Engineer: The binder covers an N-terminal strand and a nearby helical patch of an Fe-S oxidoreductase from Vulcanisaeta.

The target sequence, possibly a single domain, is MAKIRIRLGTVFDDPEFFEVKMNCTKCGKCCLNTQMELLPEDIERITKLGYRLTDFAVFDGEMWRLRNVDGHCVFLNPQTMQCTIYENRPIGCRLYPLVYDDVEGPYIDKECPAWNTVGRNEINRLGKYLPLFIGRARQTNQWVRLRYGVRT

The starting minibinder, 92 residues long, is MIRSEEFFKRFREIVKREPGISVRDLILALKDTNLEFDNLEEGINFTIERYREFEKLGVKDPDAREIYKDFVGFALKKIIKAYIEVKKEENQ

Predicted starting complex, target first:
Amino acid sequence: MAKIRIRLGTVFDDPEFFEVKMNCTKCGKCCLNTQMELLPEDIERITKLGYRLTDFAVFDGEMWRLRNVDGHCVFLNPQTMQCTIYENRPIGCRLYPLVYDDVEGPYIDKECPAWNTVGRNEINRLGKYLPLFIGRARQTNQWVRLRYGVRT
Amino acid sequence: MIRSEEFFKRFREIVKREPGISVRDLILALKDTNLEFDNLEEGINFTIERYREFEKLGVKDPDAREIYKDFVGFALKKIIKAYIEVKKEENQ
Repeated sequence: MAKIRIRLGTVFDDPEFFEVKMNCTKCGKCCLNTQMELLPEDIERITKLGYRLTDFAVFDGEMWRLRNVDGHCVFLNPQTMQCTIYENRPIGCRLYPLVYDDVEGPYIDKECPAWNTVGRNEINRLGKYLPLFIGRARQTNQWVRLRYGVRT
Repeated sequence: MIRSEEFFKRFREIVKREPGISVRDLILALKDTNLEFDNLEEGINFTIERYREFEKLGVKDPDAREIYKDFVGFALKKIIKAYIEVKKEENQ
């Protein structure tokens, strides 16, 4: 009888879990001058689409973040204001407008036009994960170095 | 690949070494483990035992408890998915 085999990951392996329930207008504003942190899981997902790490990510000294081109996320089509990898968005982009501040903790970014369509139960469900999300994001550089920065 | 017994040995060693470990740090220490089960029942028993071992820690924070519950539930989802794939191959 064939064996059952899994890799025990975290909920970050399931980006659908982190999709905030809201009435998103797909306005593209969240992709302007993005500061979105990338998890190792995001990098794996996006590189499987055929992108190299440096095509879409920049290291800021602590975290890997989405790259901007001409004031917007590299994945934003500026003519349509739509994300070109929408179905493969980083987890932080799925959490948006739920965001995290090191001092204030979780909060809703009211620059999203649909910010007030995020219900309190949804904020409670996902808000408790924001410290874990940030903690995972801080591990990304070590993960990148092990995967891409090793000796030839 | 490891089996349930070895996983719980590692779980107990982590908790013994760091008795006040946060649920966040416990999850991060246990992730990326490659597990093998002979059948679905063994996989389900693994998830039950993860709750039993966690309860011994006495964690009272409801958010921490829910985060651990989701961590276990995600593993169960993976086990069921892997089982379904094995059964699809057997029905080919």

How do they fit together?

Analyst: The binder's strand pairs backbone to backbone with target I4, I6 and L8. Its fourth helix lies alongside and reaches target K128 and Y129, while its second helix touches target L132. All structures and outcomes here are computer predictions, with no lab measurement behind them.

Engineer: Take L35→Q, in the binder's strand. How does it compare with the start, our template?

Analyst: It ranks worse. Glutamine keeps the backbone hydrogen bond and packing with target I6, though binder K31 loses target T10. A polar amide probably suits that hydrophobic neighbour less than leucine does.

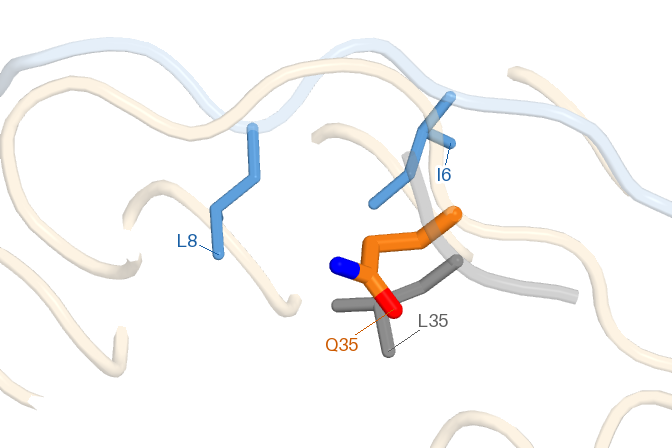
L35→Q near target I6 and L8, with the old side chain gray, the new one orange and target residues blue. In every panel, a dashed line is a polar contact in that particular model; some don't hold up in repeat predictions, and the text doesn't count them.

Engineer: What about N34→D, F37→W and D38→W around the strand, with E90→M in the fourth helix?

Analyst: That design ranks far worse, with no reliable placement on the target. In the template, F37 rests against target I4 and I6, and D38 forms a salt bridge with target K3. Tryptophans could crowd the strand and would remove that charge pair, but the four mutations can't be judged separately.

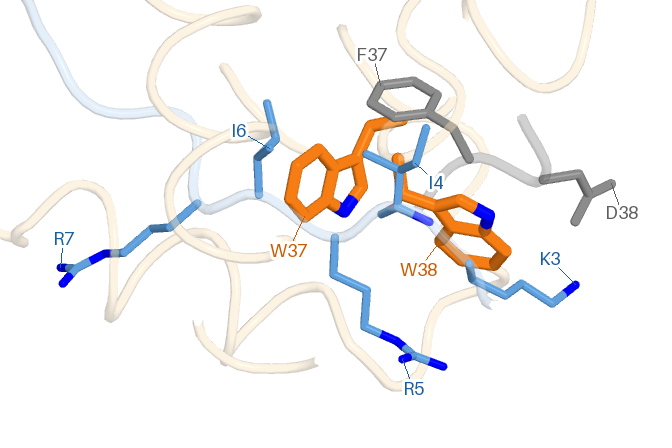
F37→W and D38→W laid onto the template's pose, with target K3, I4 and I6.

Engineer: And A82→L, in the fourth helix?

Analyst: Far worse, and the complex is too uncertain to read. The alanine only grazes target I4, R5 and I6. Leucine's branched side chain may fit poorly there, though no contact confirms it.

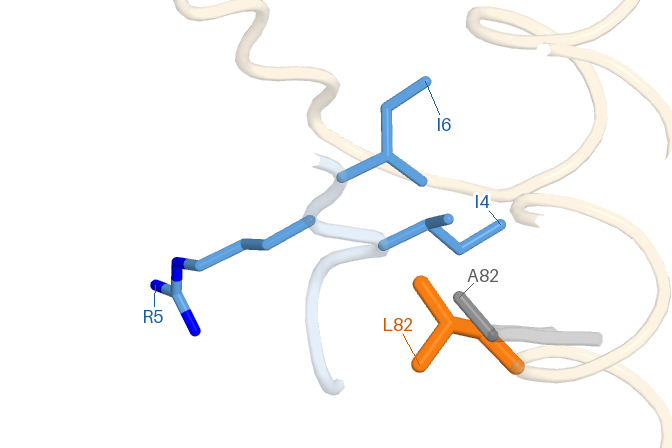
A82→L laid onto the template's pose, beside target I4, R5 and I6.

Engineer: How do E36→D, F37→Y, D70→N and Y83→F fare together?

Analyst: They rank far worse and yield no dependable pose. The substitutions are conservative, but each alters a contact residue: E36 pairs with target R5, D70 hydrogen-bonds to target Y129, and F37 and Y83 both meet target I4. Which mutation matters is unresolved.

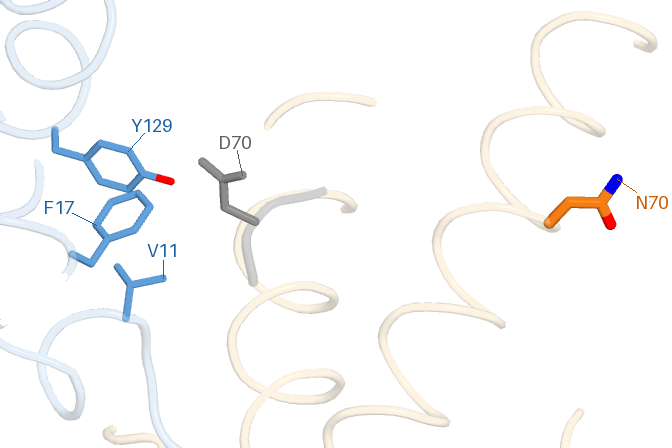
D70→N laid onto the template's pose, near target F17 and Y129.

Engineer: What happens with R24→E in the second helix and K31→W in the loop after it?

Analyst: The design ranks better and becomes the template. Position 24 touches target L132 either way. K31 lies against target T10, close to the like charge of target R136. Tryptophan removes that repulsion, spreads across target G9, T10, F12, L132 and R136, and hydrogen-bonds to target E41. Binder L28 also gains target G135, R136 and Q139, while D32 and K77 lose salt bridges. The broad aromatic contact is a plausible cause, though the mutations come as a pair.

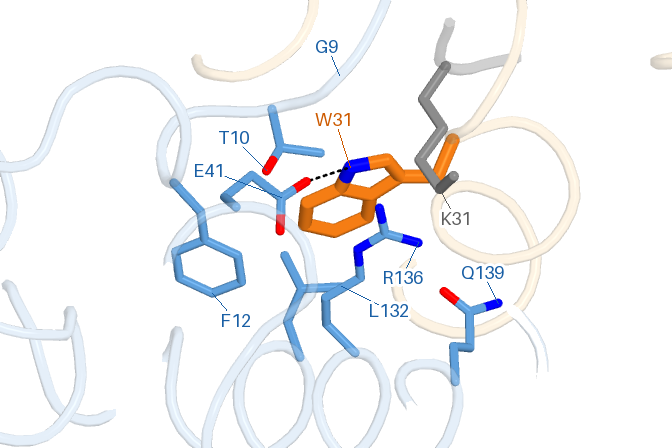
K31→W among target G9, T10, F12, E41, L132 and R136.

Engineer: What does N34→Q do in the strand?

Analyst: It ranks worse. Asparagine lies against target R7, whereas the longer glutamine only brushes it. Binder D32 swaps its salt bridge from target R136 to R7, and W31 loses target F12 and L132. The cost may come from this shift around the tryptophan.

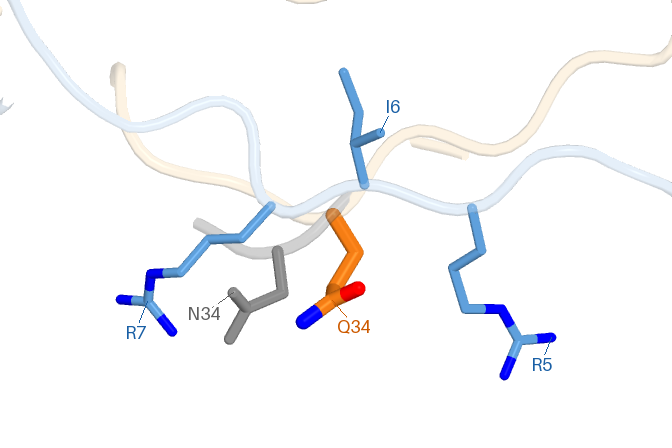
N34→Q beside target R5, I6 and R7.

Engineer: And I27→Y, in the second helix?

Analyst: This one ranks far worse. Isoleucine sits on target L132, but tyrosine meets target T10 instead. Binder L28 loses target G135 and its hydrogen bond to target Q139, and W31 loses target G9. The larger ring seems to displace the binder's helix from its hydrophobic seat.

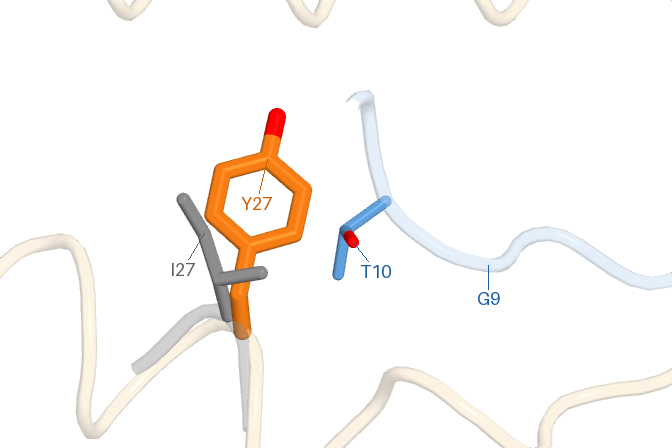
I27→Y near target G9 and T10, with the old binder laid onto the new pose.

Engineer: Suppose N34→Q comes with E41→K in the third helix, and F74→H and K78→Q in the fourth?

Analyst: The combination ranks better, so the template takes all four. F74 packs against target V11 and F17; histidine keeps V11 and adds a hydrogen bond to the target T10 backbone. Q78 gives up lysine's salt bridge with target D13 and its bond to the target L8 backbone, but still holds target I6 and R7. Q34 now lies against target R7, and binder position 41 has no lasting contact either way. No single mutation can take the credit, and Q34 evidently depends on context.

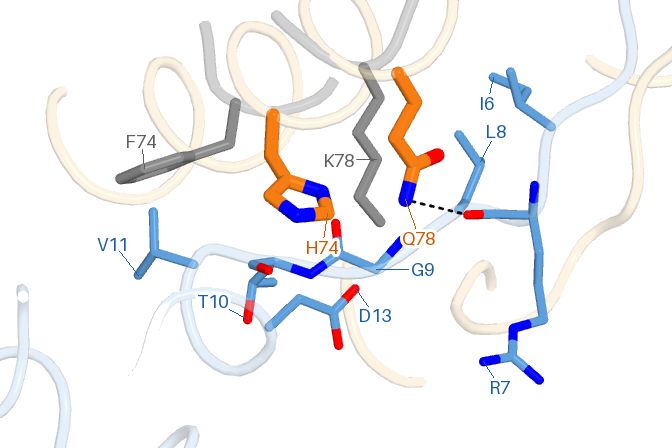
K78→Q and F74→H along target I6 to V11, with target D13.

Engineer: What comes of L28→Q in the second helix with Q34→L in the strand?

Analyst: A far worse rank, without a trustworthy complex. The template's L28 fits among target L132, G135, R136 and Q139, where a polar side chain may be unwelcome. Leucine at 34 also puts a hydrophobic group by charged target R7, so either could contribute.

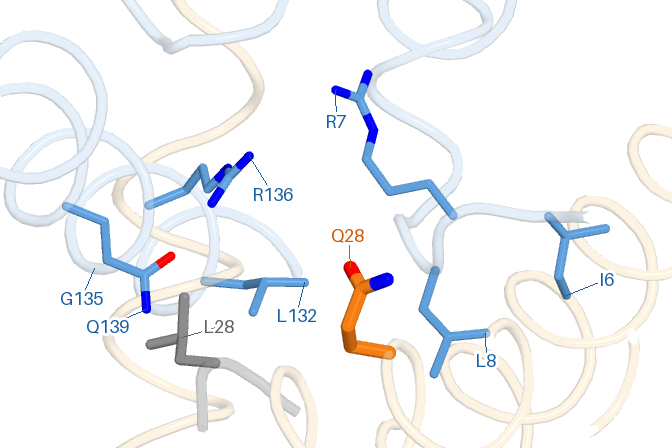
L28→Q laid onto the template's pose, with target L132, G135, R136 and Q139.

Engineer: How about F7→M in the first helix, along with L28→V, L35→M and F37→Y?

Analyst: These rank far worse. M35 and Y37 preserve the strand contacts, but M7 no longer holds target L8. The shorter V28 leaves the target helix and merely skims target T10, while binder I27 loses target L132. That suggests leucine's reach matters, although it isn't changed alone.

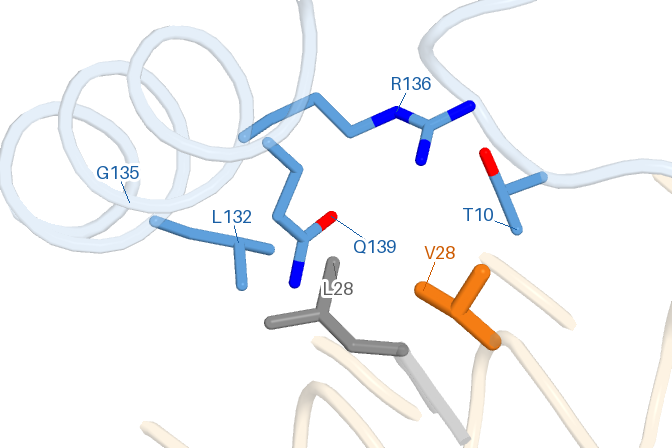
L28→V with target T10, L132, G135, R136 and Q139.

Engineer: And E36→D by itself?

Analyst: The rank is about level, and the template stays. Glutamate touches target K3 and R5 and forms a salt bridge with R5; the shorter aspartate pairs with K3 instead. With two basic neighbours, either acid apparently finds a partner.

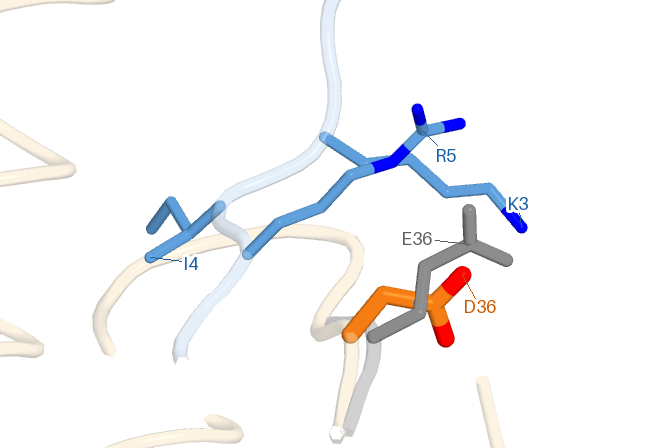
E36→D beside target K3, I4 and R5.

Engineer: Where do E24→R, D32→N, D70→E and V86→N land?

Analyst: Far below the template. D32 forms salt bridges with target R7 and R136 and a backbone bond with target L8, whereas neutral asparagine hardly reaches the strand. E70 trades the hydrogen bond to target Y129 for contact with target F17. N86 shifts from target A2 to I4, and R24 stays on target L132. Losing an acid between two arginines looks costly, but that is an inference from a mixed design.

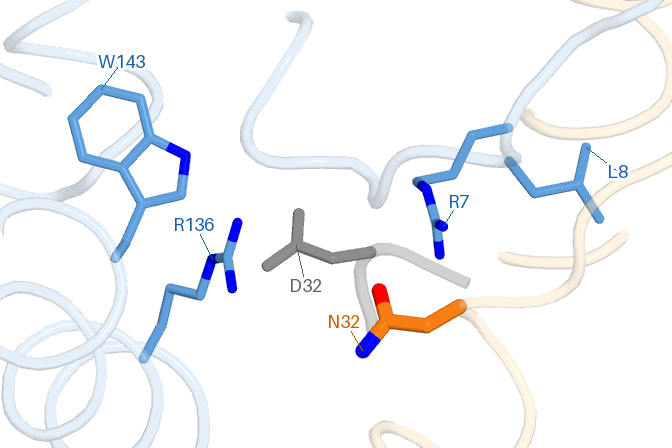
D32→N with target R7, L8, R136 and W143.

Engineer: What is the effect of E36→H with D70→L?

Analyst: They rank far worse, leaving the binder's position uncertain. Histidine lacks the negative charge that pairs with target R5, and leucine's side chain cannot hydrogen-bond to target Y129. One or both losses may be responsible.

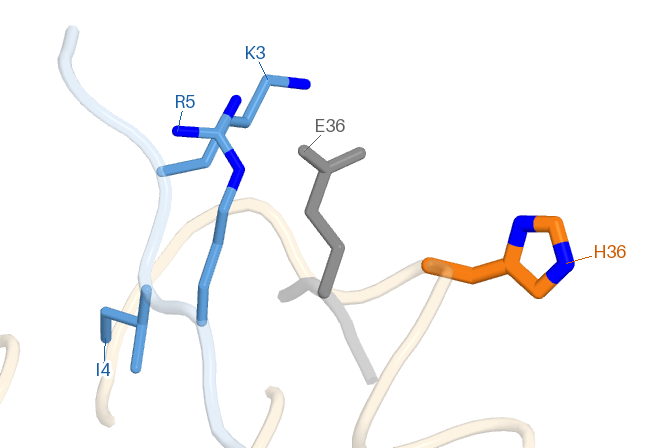
E36→H laid onto the template's pose, near target K3 and R5.

Engineer: And E36→L with I67→V, in the fourth helix?

Analyst: Again the rank is far worse, and no convincing pose emerges. Leucine removes the acid beside target K3 and R5, while valine trims a side chain resting on target K128 and Y129. Both designs that make position 36 nonacidic fare badly, but each has a second mutation.

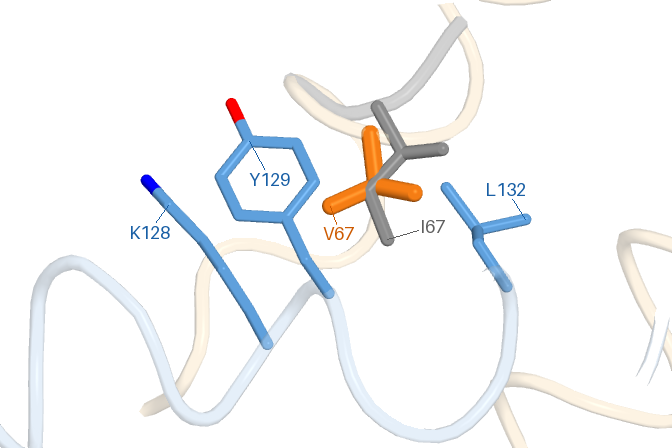
I67→V near target K128, Y129 and L132.

Engineer: How does R50→L, in the third helix, compare?

Analyst: It ranks better and joins the template. Arginine touches target L8, yet leucine makes no consistent target contact. Binder Q78 gains target L8 and a hydrogen bond to the target G9 backbone, and D70 packs against target Y129, while W31 loses target G9 and T33 loses its packing with L8. The benefit looks indirect: removing a long, charged side chain near L8 may let the fourth helix settle.

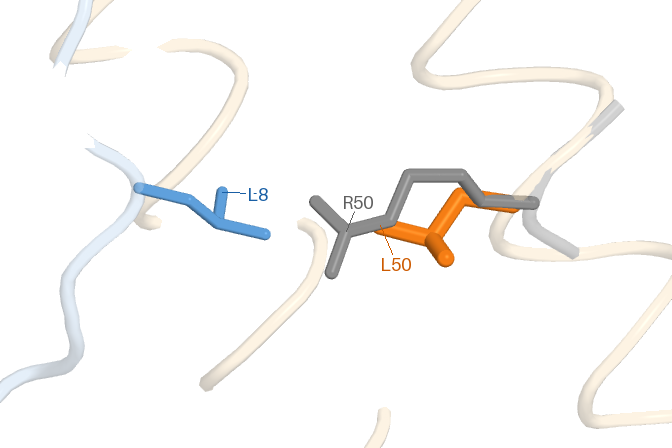
R50→L near target L8.

Engineer: What about E24→S, with D63→Q, E66→N and A82→R in the fourth helix?

Analyst: The design ranks about the same, so the template stands. S24 nearly loses target L132, and Q63 and N66 still touch target K128, though without E66's salt bridge. R82 lies along target I4 and I6, and binder K77 pairs with target D14, so gains may offset losses. Arginine's fit also shows that size alone can't explain the leucine result at 82. Flexibility or the changed surroundings may matter.

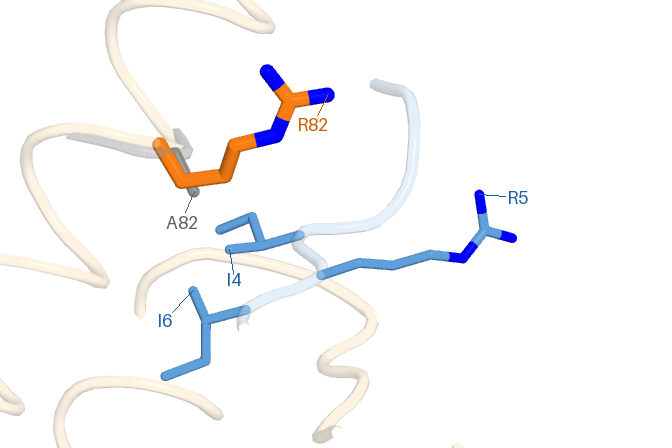
A82→R beside target I4, R5 and I6.

Engineer: Which design is best overall?

Analyst: The one carrying R24→E, K31→W, N34→Q, E41→K, R50→L, F74→H and K78→Q. It ranks far better than the start, and its predicted interface is confident.

Its sequence is MIRSEEFFKRFREIVKREPGISVEDLILALWDTQLEFDNLKEGINFTIELYREFEKLGVKDPDAREIYKDFVGHALKQIIKAYIEVKKEENQ

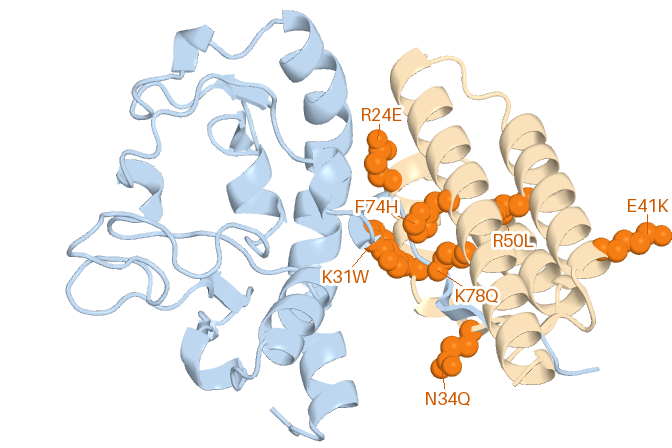
The final complex, with the target pale blue, the binder pale orange and side chains that differ from the start as orange spheres.

Engineer: So what does this target want from a binder?

Analyst: The predictions favor a strand paired with target I4, I6 and L8, with hydrophobic binder L35 and F37 against it. Acids suit the basic residues nearby: binder D32 between target R7 and R136, D38 by target K3, and glutamate or aspartate at 36.

On the target helix around L132 and R136, they favor aliphatic I27 and L28 beside a broad aromatic W31. In the binder's fourth helix, I67 and D70 meet target Y129, while polar H74 and Q78 hydrogen-bond to exposed target backbone. Much of this rests on grouped mutations. Leucine is preferred to arginine at 50, even without a direct contact.

The clearest things to avoid are tyrosine at 27, leucine at 82 and glutamine at 35, while glutamine at 34 depends on its surroundings. Less certainly, the predictions disfavor a shorter or polar side chain at 28, and removing the acids at 32 and 36.